The starting design was a nanobody (VHH) set against a BadM/Rrf2 family transcriptional regulator from Sphingomonadales, with most of its contacts made by CDR2 and CDR3. All structures and outcomes described here were computed, and none was tested by experiment.

Target sequence: MRLSNLTDYAVVVLRQVVHHGAGAKCLTTLTMAEKTGLPLPTVQKLMGRLAAAHLLTSLRGMGGGFTLARPAEEITLADVVEAIEGPIAMSSCDNKESLCKFSAECGMRPRWPEVNRTVKNALESISLKSLAGAS

Starting nanobody: EVQLAESGGGLVEPGGSLRLSCAASGRISDDYGMGWGRQAPGKQRELVATISTYGRTHYVDSVKGRFTISRDNAKNTVYLQMNSLKPEDTAVYYCNAGFLDSSGNIEDSWGQGTQVTVSS

Folding the sequences together gives this model.
């Protein structure tokens, strides 16, 4: 599995949301672009993926403001990776919608679900709170 | 823009089951999350179950193991199977859709709600 630059940027964005916390100013897509130095179109793409995964939600009465949809300790790196990259799979052989390109003699087919579960569990163990708390 | 139509609420005894459904229509992006929130009398509305386009789910602790969220992307419909219902589950249940609108703002749309009452 290879994570894209968007996943790295999503972590950066979400860390900024956590650090903003209960600040007096609301976070918007524009202020996030200013804080992160990312291009506004990139921030908008990230925000769309994060909203569709229910990791971000709008603030009422704040004109484009947003916040975390649930507490940072309930958001995991697996949530972020799947929001940006889609379902976690280390090999196409584990994808139910694609046939393994190698023959039925491929010895790894029975092992890919176990490998993917182990990787997913590792990502699930890392909270957004711990990612944002690191100095 | 997005229209959400809930159904399936009602009165049920403790330990009973209900299945809620919600159809989404109107202007929906290809990538949108769906979910269910609830608002009990005198309390703030809370999301209790969410599901991504890819089927990743999240539940609050109070409903884990009892509620199951699922979606049918071909019908733009989300379902909430509620089992082992408790009086504490009594609330108005609202369908939710989350996505980025064309103006670059996060949209958090809610339906009209359907009453679920758990009482003997």
């Amino acid at each position: 599995m290879r994570l894209s630059n968007l996943t790295d940027y999503a972590v950066v964005v979400l860390r900024q949301v956590v650090h903003h916390g209960a600040g007096a100013k609301c976070l918007t897509t524009l202020t996030m672009a200013e804080k992160t130095g990312l291009p506004l179109p990139t921030v908008q793409k990230l925000m769309g993926r994060l909203a569709a995964a229910h990791l971000l939600t709008s603030l009422r009465g704040m004109g484009g403001g947003f916040t975390l949809a649930r507490p940072a300790e309930e958001i995991t790196l697996a949530d972020v990776v799947e929001a940006i990259e889609g379902p976690i799979a280390m090999s196409s052989c584990d994808n139910k919608e694609s046939l393994c390109k190698f023959s039925a003699e491929c010895g790894m087919r029975p092992r890919w679900p176990e490998v993917n579960r182990t990787v997913k569990n590792a990502l699930e163990s890392i909270s957004l709170k711990s990612l944002a708390g690191a100095s | 823009e997005v229209q959400l139509a809930e159904s399936g609420g009602g009165l049920v005894e403790p330990g009973g089951s209900l299945r809620l459904s919600c159809a989404a229509s109107g202007r929906i992006s290809d990538d949108y999350g769906m979910g269910w929130g609830r608002q009990a009398p005198g309390k703030q509305r809370e999301l209790v179950a969410t599901i991504s386009t890819y089927g990743r789910t999240h539940y609050v602790d109070s409903v884990k193991g009892r509620f199951t969220i699922s979606r049918d992307n071909a019908k733009n419909t989300v379902y909430l199977q509620m089992n082992s219902l408790k009086p504490e589950d009594t609330a108005v249940y609202y369908c939710n859709a989350g996505f980025l609108d064309s103006s670059g703002n996060i949209e958090d749309s809610w339906g009209q709600g359907t009453q679920v009452t758990v009482s003997s």

Residues are numbered sequentially along each chain, not by an antibody scheme. In the binder's CDR2, R56 formed salt bridges with the target's D79, E82 and E124, Y54 lay on the target's loop at G86 and P87, and H58 hydrogen-bonded to the target's R70. The binder's T50 and N96 met the target's H54. In CDR3, L100 rested on a target helix, while I106 and D108 engaged a neighbouring strand. This design was the first incumbent, the running best on which each mutation was made and against which it was judged.

Trial 1 made the CDR3 mutation I106L, and the predicted effect was strongly negative. I106 had nestled against the target's A51 and the strand residues L56, T57, S58 and F66, whereas the variant could not be placed with confidence. Since the two side chains are equally large and similarly hydrophobic, the site probably depended on the shape of isoleucine, which branches nearer the backbone.

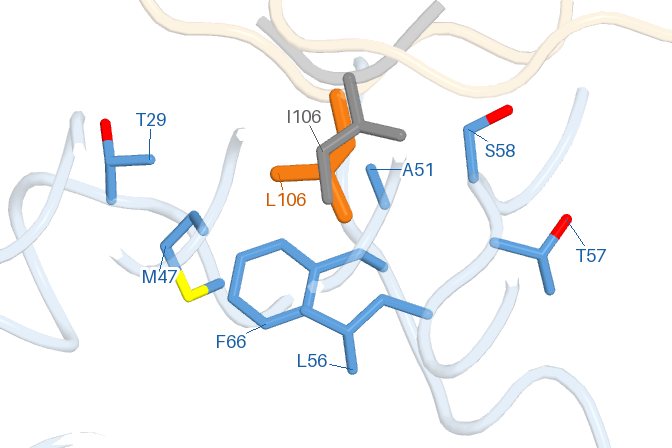
The binder's I106L, with the old side chain in gray, the new one in orange, and target residues including A51, L56, T57, S58 and F66 in blue. The close-ups each come from a single predicted structure, whose polar contacts are dashed; a bond that most other predictions lack is treated as absent in the text.

In trial 2, T50Y in CDR2 had a large negative predicted effect. Threonine had lain against the target's loop residue H54, and with tyrosine no reliable complex emerged. A ring may have needed more room than there was beside the histidine.

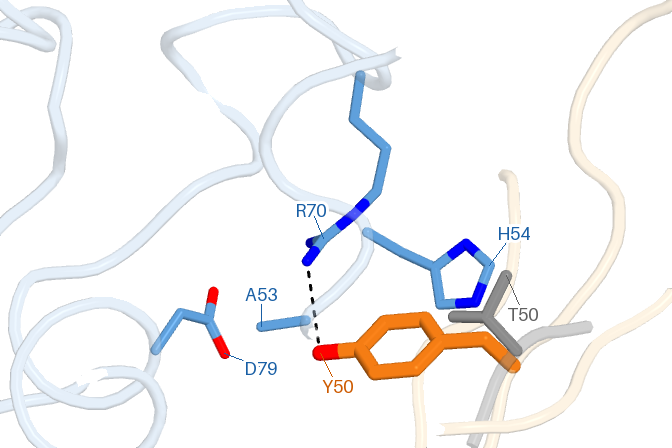
T50Y beside the target's A53, H54, R70 and D79.

Trial 3 introduced D31Y in CDR1, with a strongly negative predicted effect. The aspartate had only grazed the target's R49 and A52, yet its replacement left the binder's position uncertain. Loss of a loose attraction to R49 is possible, but such faint contacts explain little.

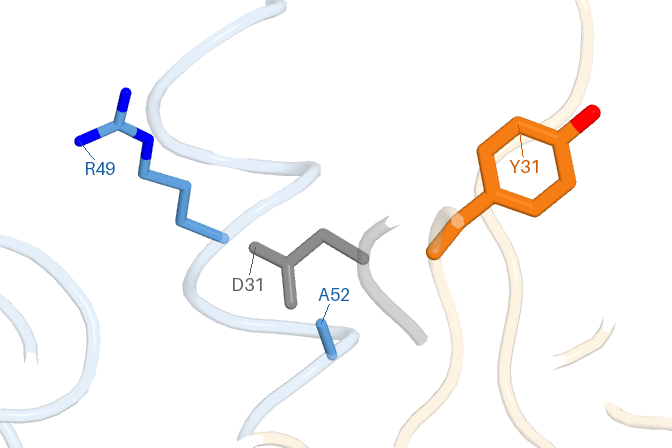
D31Y with the target's R49 and A52.

For G104P in CDR3, trial 4, the predicted effect was negative and large. The glycine backbone had hydrogen-bonded to the target's T29, and the variant had no dependable placement. Proline lacks an amide hydrogen and restricts backbone angles, and either property could have disturbed the loop.

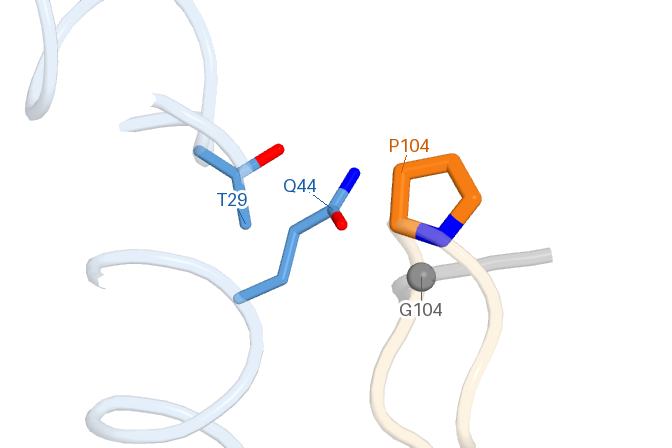
G104P near the target's T29 and Q44.

Trial 5 tested S52F in CDR2, and its predicted effect was strongly negative. Serine had just reached the target's A52, while the phenylalanine variant gave no convincing arrangement. A light contact need not mean free space, and the ring was perhaps too bulky.

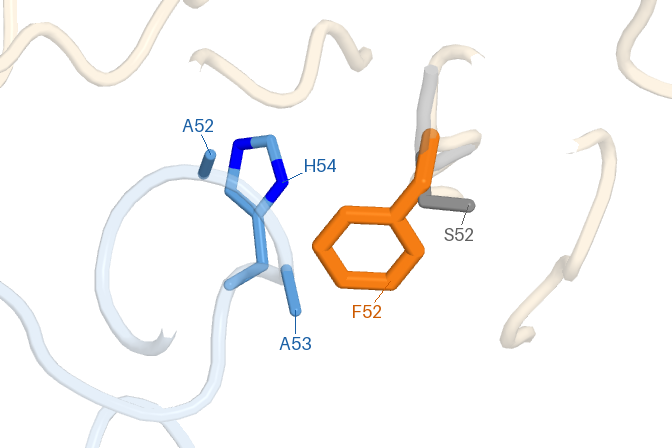
S52F, laid onto the incumbent's pose, with the target's A52, A53 and H54.

The CDR1 mutation G33H, in trial 6, produced a large negative predicted effect. G33 had shared a backbone-to-backbone hydrogen bond with the target's A52, and with histidine the complex was poorly defined. Main chains that approach so closely probably leave little room for a large side chain.

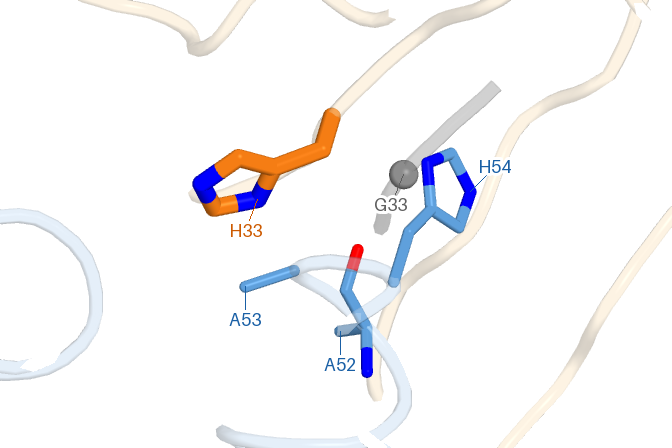
G33H alongside the target's A52, A53 and H54.

Trial 7 made D108E in CDR3, and the predicted effect was negative. Aspartate had hydrogen-bonded to the target's T57, but glutamate merely brushed T57 and S58. The binder shifted, bringing its L47 against the target's H54 and taking its L100 off the target's Q44, M47 and G48. With the charge unchanged, the extra methylene was the likely cause.

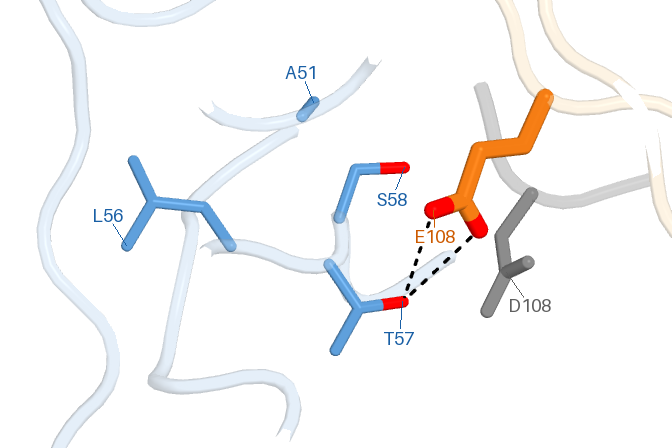
D108E with the target's A51, L56, T57 and S58.

In trial 8, D31W in CDR1 carried a strongly negative predicted effect. The aspartate's glancing contacts with the target's R49 and A52 gave way to an uncertain pose. Tryptophan, like tyrosine, both added bulk and removed charge, so the two explanations could not be separated.

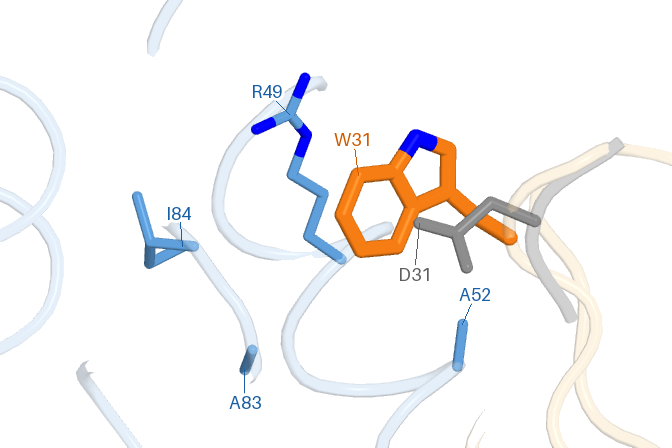
D31W with the target's R49, A52, A83 and I84.

Trial 9 brought R56Y to CDR2, and the predicted effect was heavily negative. Arginine had stretched along the target's A78, D79 and E82 and paired with the charges of D79, E82 and E124, despite the target's K120 nearby. The tyrosine variant could not be reliably positioned. A rigid, neutral ring was presumably a poor match for this acidic patch.

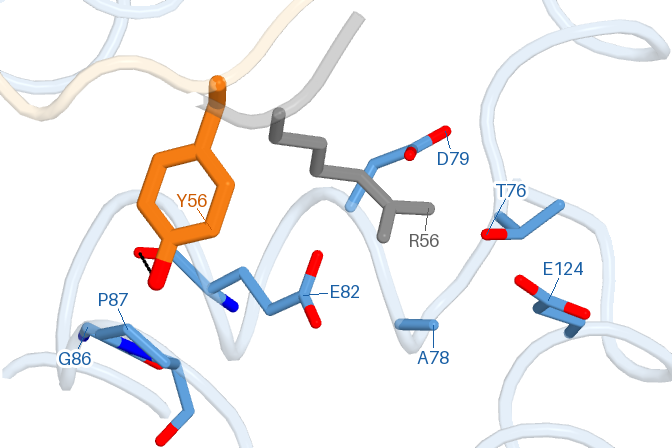
R56Y among target residues including A78, D79, E82 and E124.

Trial 10 tested M34L in CDR1, and the predicted effect was positive. Methionine and leucine alike only skimmed the target's H54, so direct contact did not explain the gain. Elsewhere, the target's M47 exchanged the binder's L100 for its I106 as a packing partner, which may reflect a small adjustment of the loops. The M34L design became the incumbent.

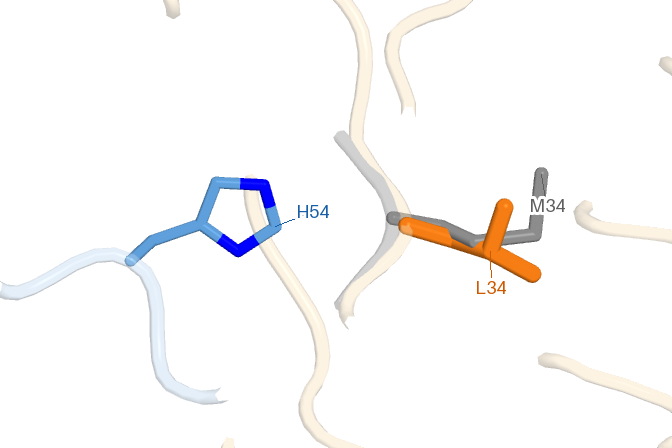
M34L and the target's H54.

With G35Y in CDR1, trial 11 gave a strongly negative predicted effect. Glycine had been in marginal contact with the target's H54, and the variant yielded no trustworthy pose. As at binder position 50, a ring may have crowded the histidine.

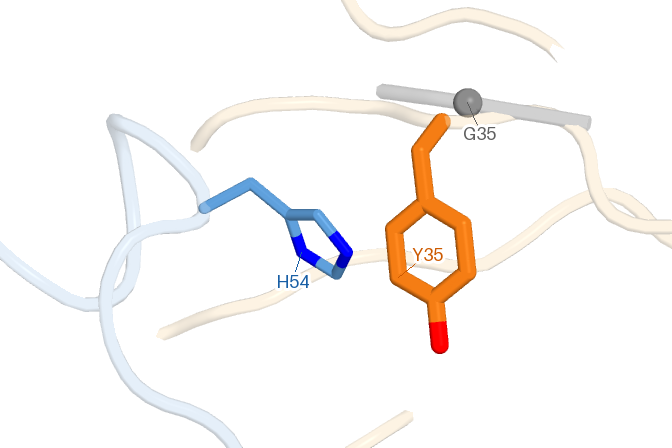
G35Y and the target's H54.

Trial 12 made T50N in CDR2, with a negative predicted effect. Asparagine lay against the target's H54 as threonine had. The binder's D108 gained a backbone hydrogen bond to the target's R60, while its N105 lost contact with the target's G64. These exchanges gave no clear cause, although together with T50Y the result suggested a preference for compact, branched threonine.

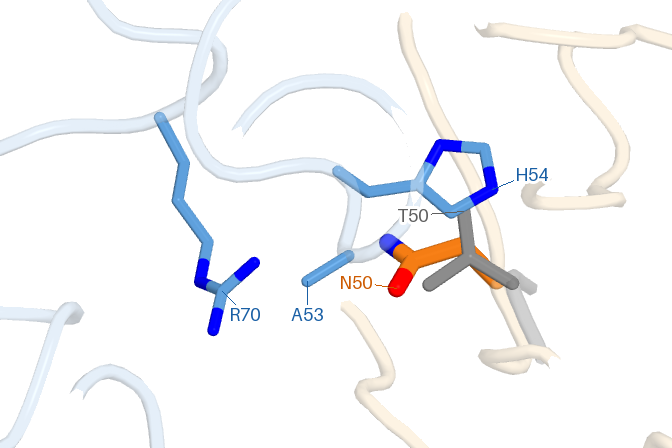
T50N beside the target's A53, H54 and R70.

In trial 13, the CDR3 mutation L100D had a predicted effect that was large and negative. In the incumbent, leucine had covered the target's Q44 and G48, whereas aspartate left the complex unresolved. Burying a carboxylate against this uncharged stretch of helix would be expected to cost hydration with little return.

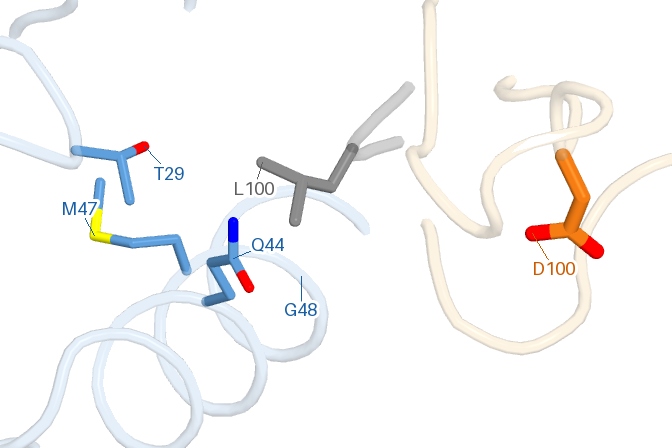
L100D, laid onto the incumbent's pose, with the target's T29, Q44, M47 and G48.

Trial 14 introduced R56L in CDR2, and the predicted effect was negative. Leucine touched the target's E82, G86 and P87, but arginine's salt bridges were gone. The binder's Y54 also lost the target's P87, while its L100 regained the target's M47. Both neutral replacements had fared worse than arginine, suggesting that packing could not substitute for positive charge.

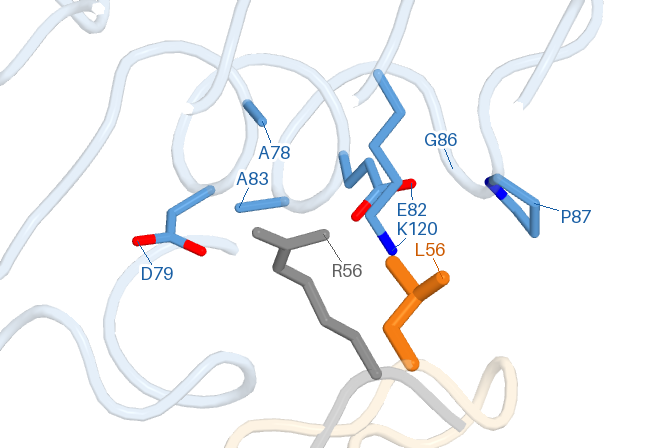
R56L among target residues including D79, E82, G86, P87 and K120.

For D108N in CDR3, trial 15, the predicted effect was positive. Asparagine kept the hydrogen bond to the target's T57, packed against that residue, and added hydrogen bonding to S58, including its backbone. The binder's L100 also recovered the target's M47. Unlike glutamate, asparagine preserves aspartate's length, and its amide can donate hydrogen bonds, which probably suited the strand. The incumbent now carried M34L and D108N.

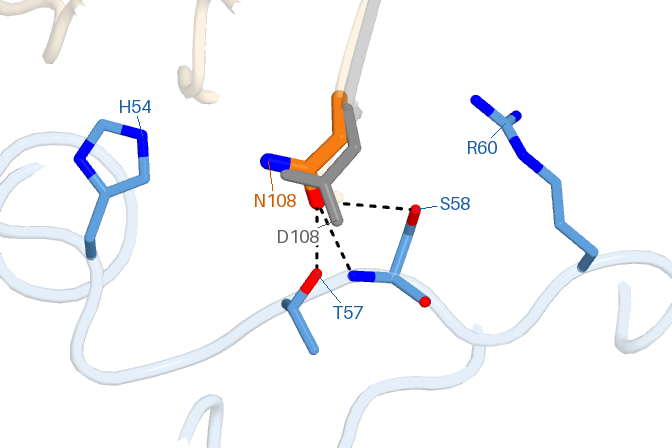
D108N with the target's H54, T57, S58 and R60.

Trial 16 tested L100V in CDR3, and the predicted effect was strongly negative. Valine still met the target's M47 and G48 but no longer reached Q44, and a new salt bridge between the binder's D31 and the target's R49 did not compensate. Taken with L100D, this implied that the position needed leucine's reach as well as its nonpolar surface.

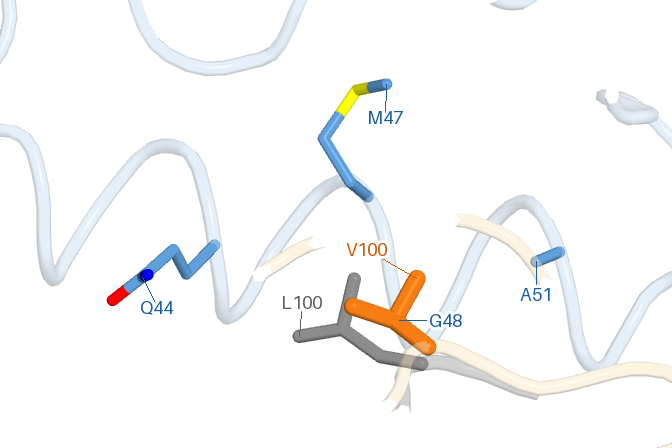
L100V with the target's Q44, M47, G48 and A51.

In trial 17, G98S in CDR3 had a positive predicted effect. Glycine had scarcely met the target's A51, A52 and H54, whereas serine hydrogen-bonded to the backbone of A51 and pressed against H54. The hydrogen bond from the binder's H58 to the target's R70, present at the start, also reappeared. Serine seemed small enough to fit while supplying a polar partner for the end of the target helix, and it was kept.

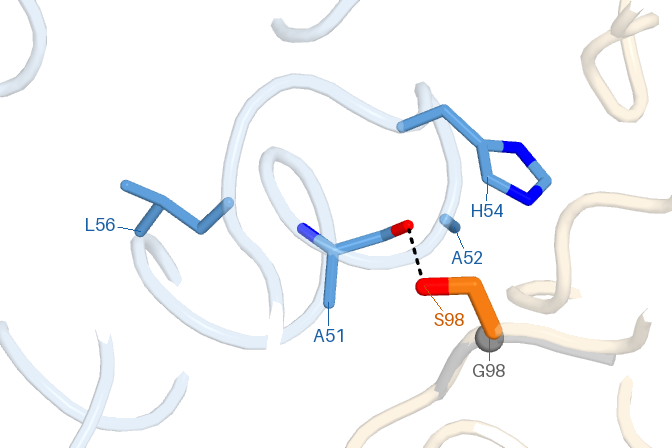
G98S with the target's A51, A52, H54 and L56.

The best design overall combined M34L, G98S and D108N. It ranked far above the starting design, and its interface was predicted with confidence.

Final nanobody: EVQLAESGGGLVEPGGSLRLSCAASGRISDDYGLGWGRQAPGKQRELVATISTYGRTHYVDSVKGRFTISRDNAKNTVYLQMNSLKPEDTAVYYCNASFLDSSGNIENSWGQGTQVTVSS

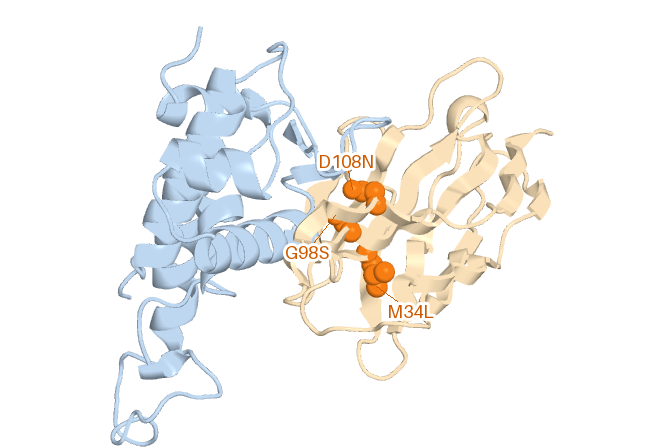
The whole final complex, with the target in pale blue, the binder in pale orange, and the side chains changed by M34L, G98S and D108N as orange spheres.

The predictions favored a binder that matched each part of this target with its own chemistry. The target's acidic D79, E82 and E124 called for a long, positive side chain, supplied by the binder's R56, with Y54 and H58 in contact nearby. The target's helix from Q44 to A51 and its adjoining strands preferred nonpolar residues of particular shape, leucine at binder position 100 and isoleucine at 106. Short polar side chains did best at binder positions 98 and 108, where serine bonded to the backbone of the target's A51 and asparagine to its T57, although the bonds to S58 did not persist in the final model.

Around the target's A52 and H54, the predictions favored keeping the binder's G33, G35, T50 and S52 small, with leucine at 34 for reasons the contacts left unclear. They argued against rings at those small positions or at 31, proline at 104, a neutral residue at 56, a charged or shorter side chain at 100, and a longer one at 108.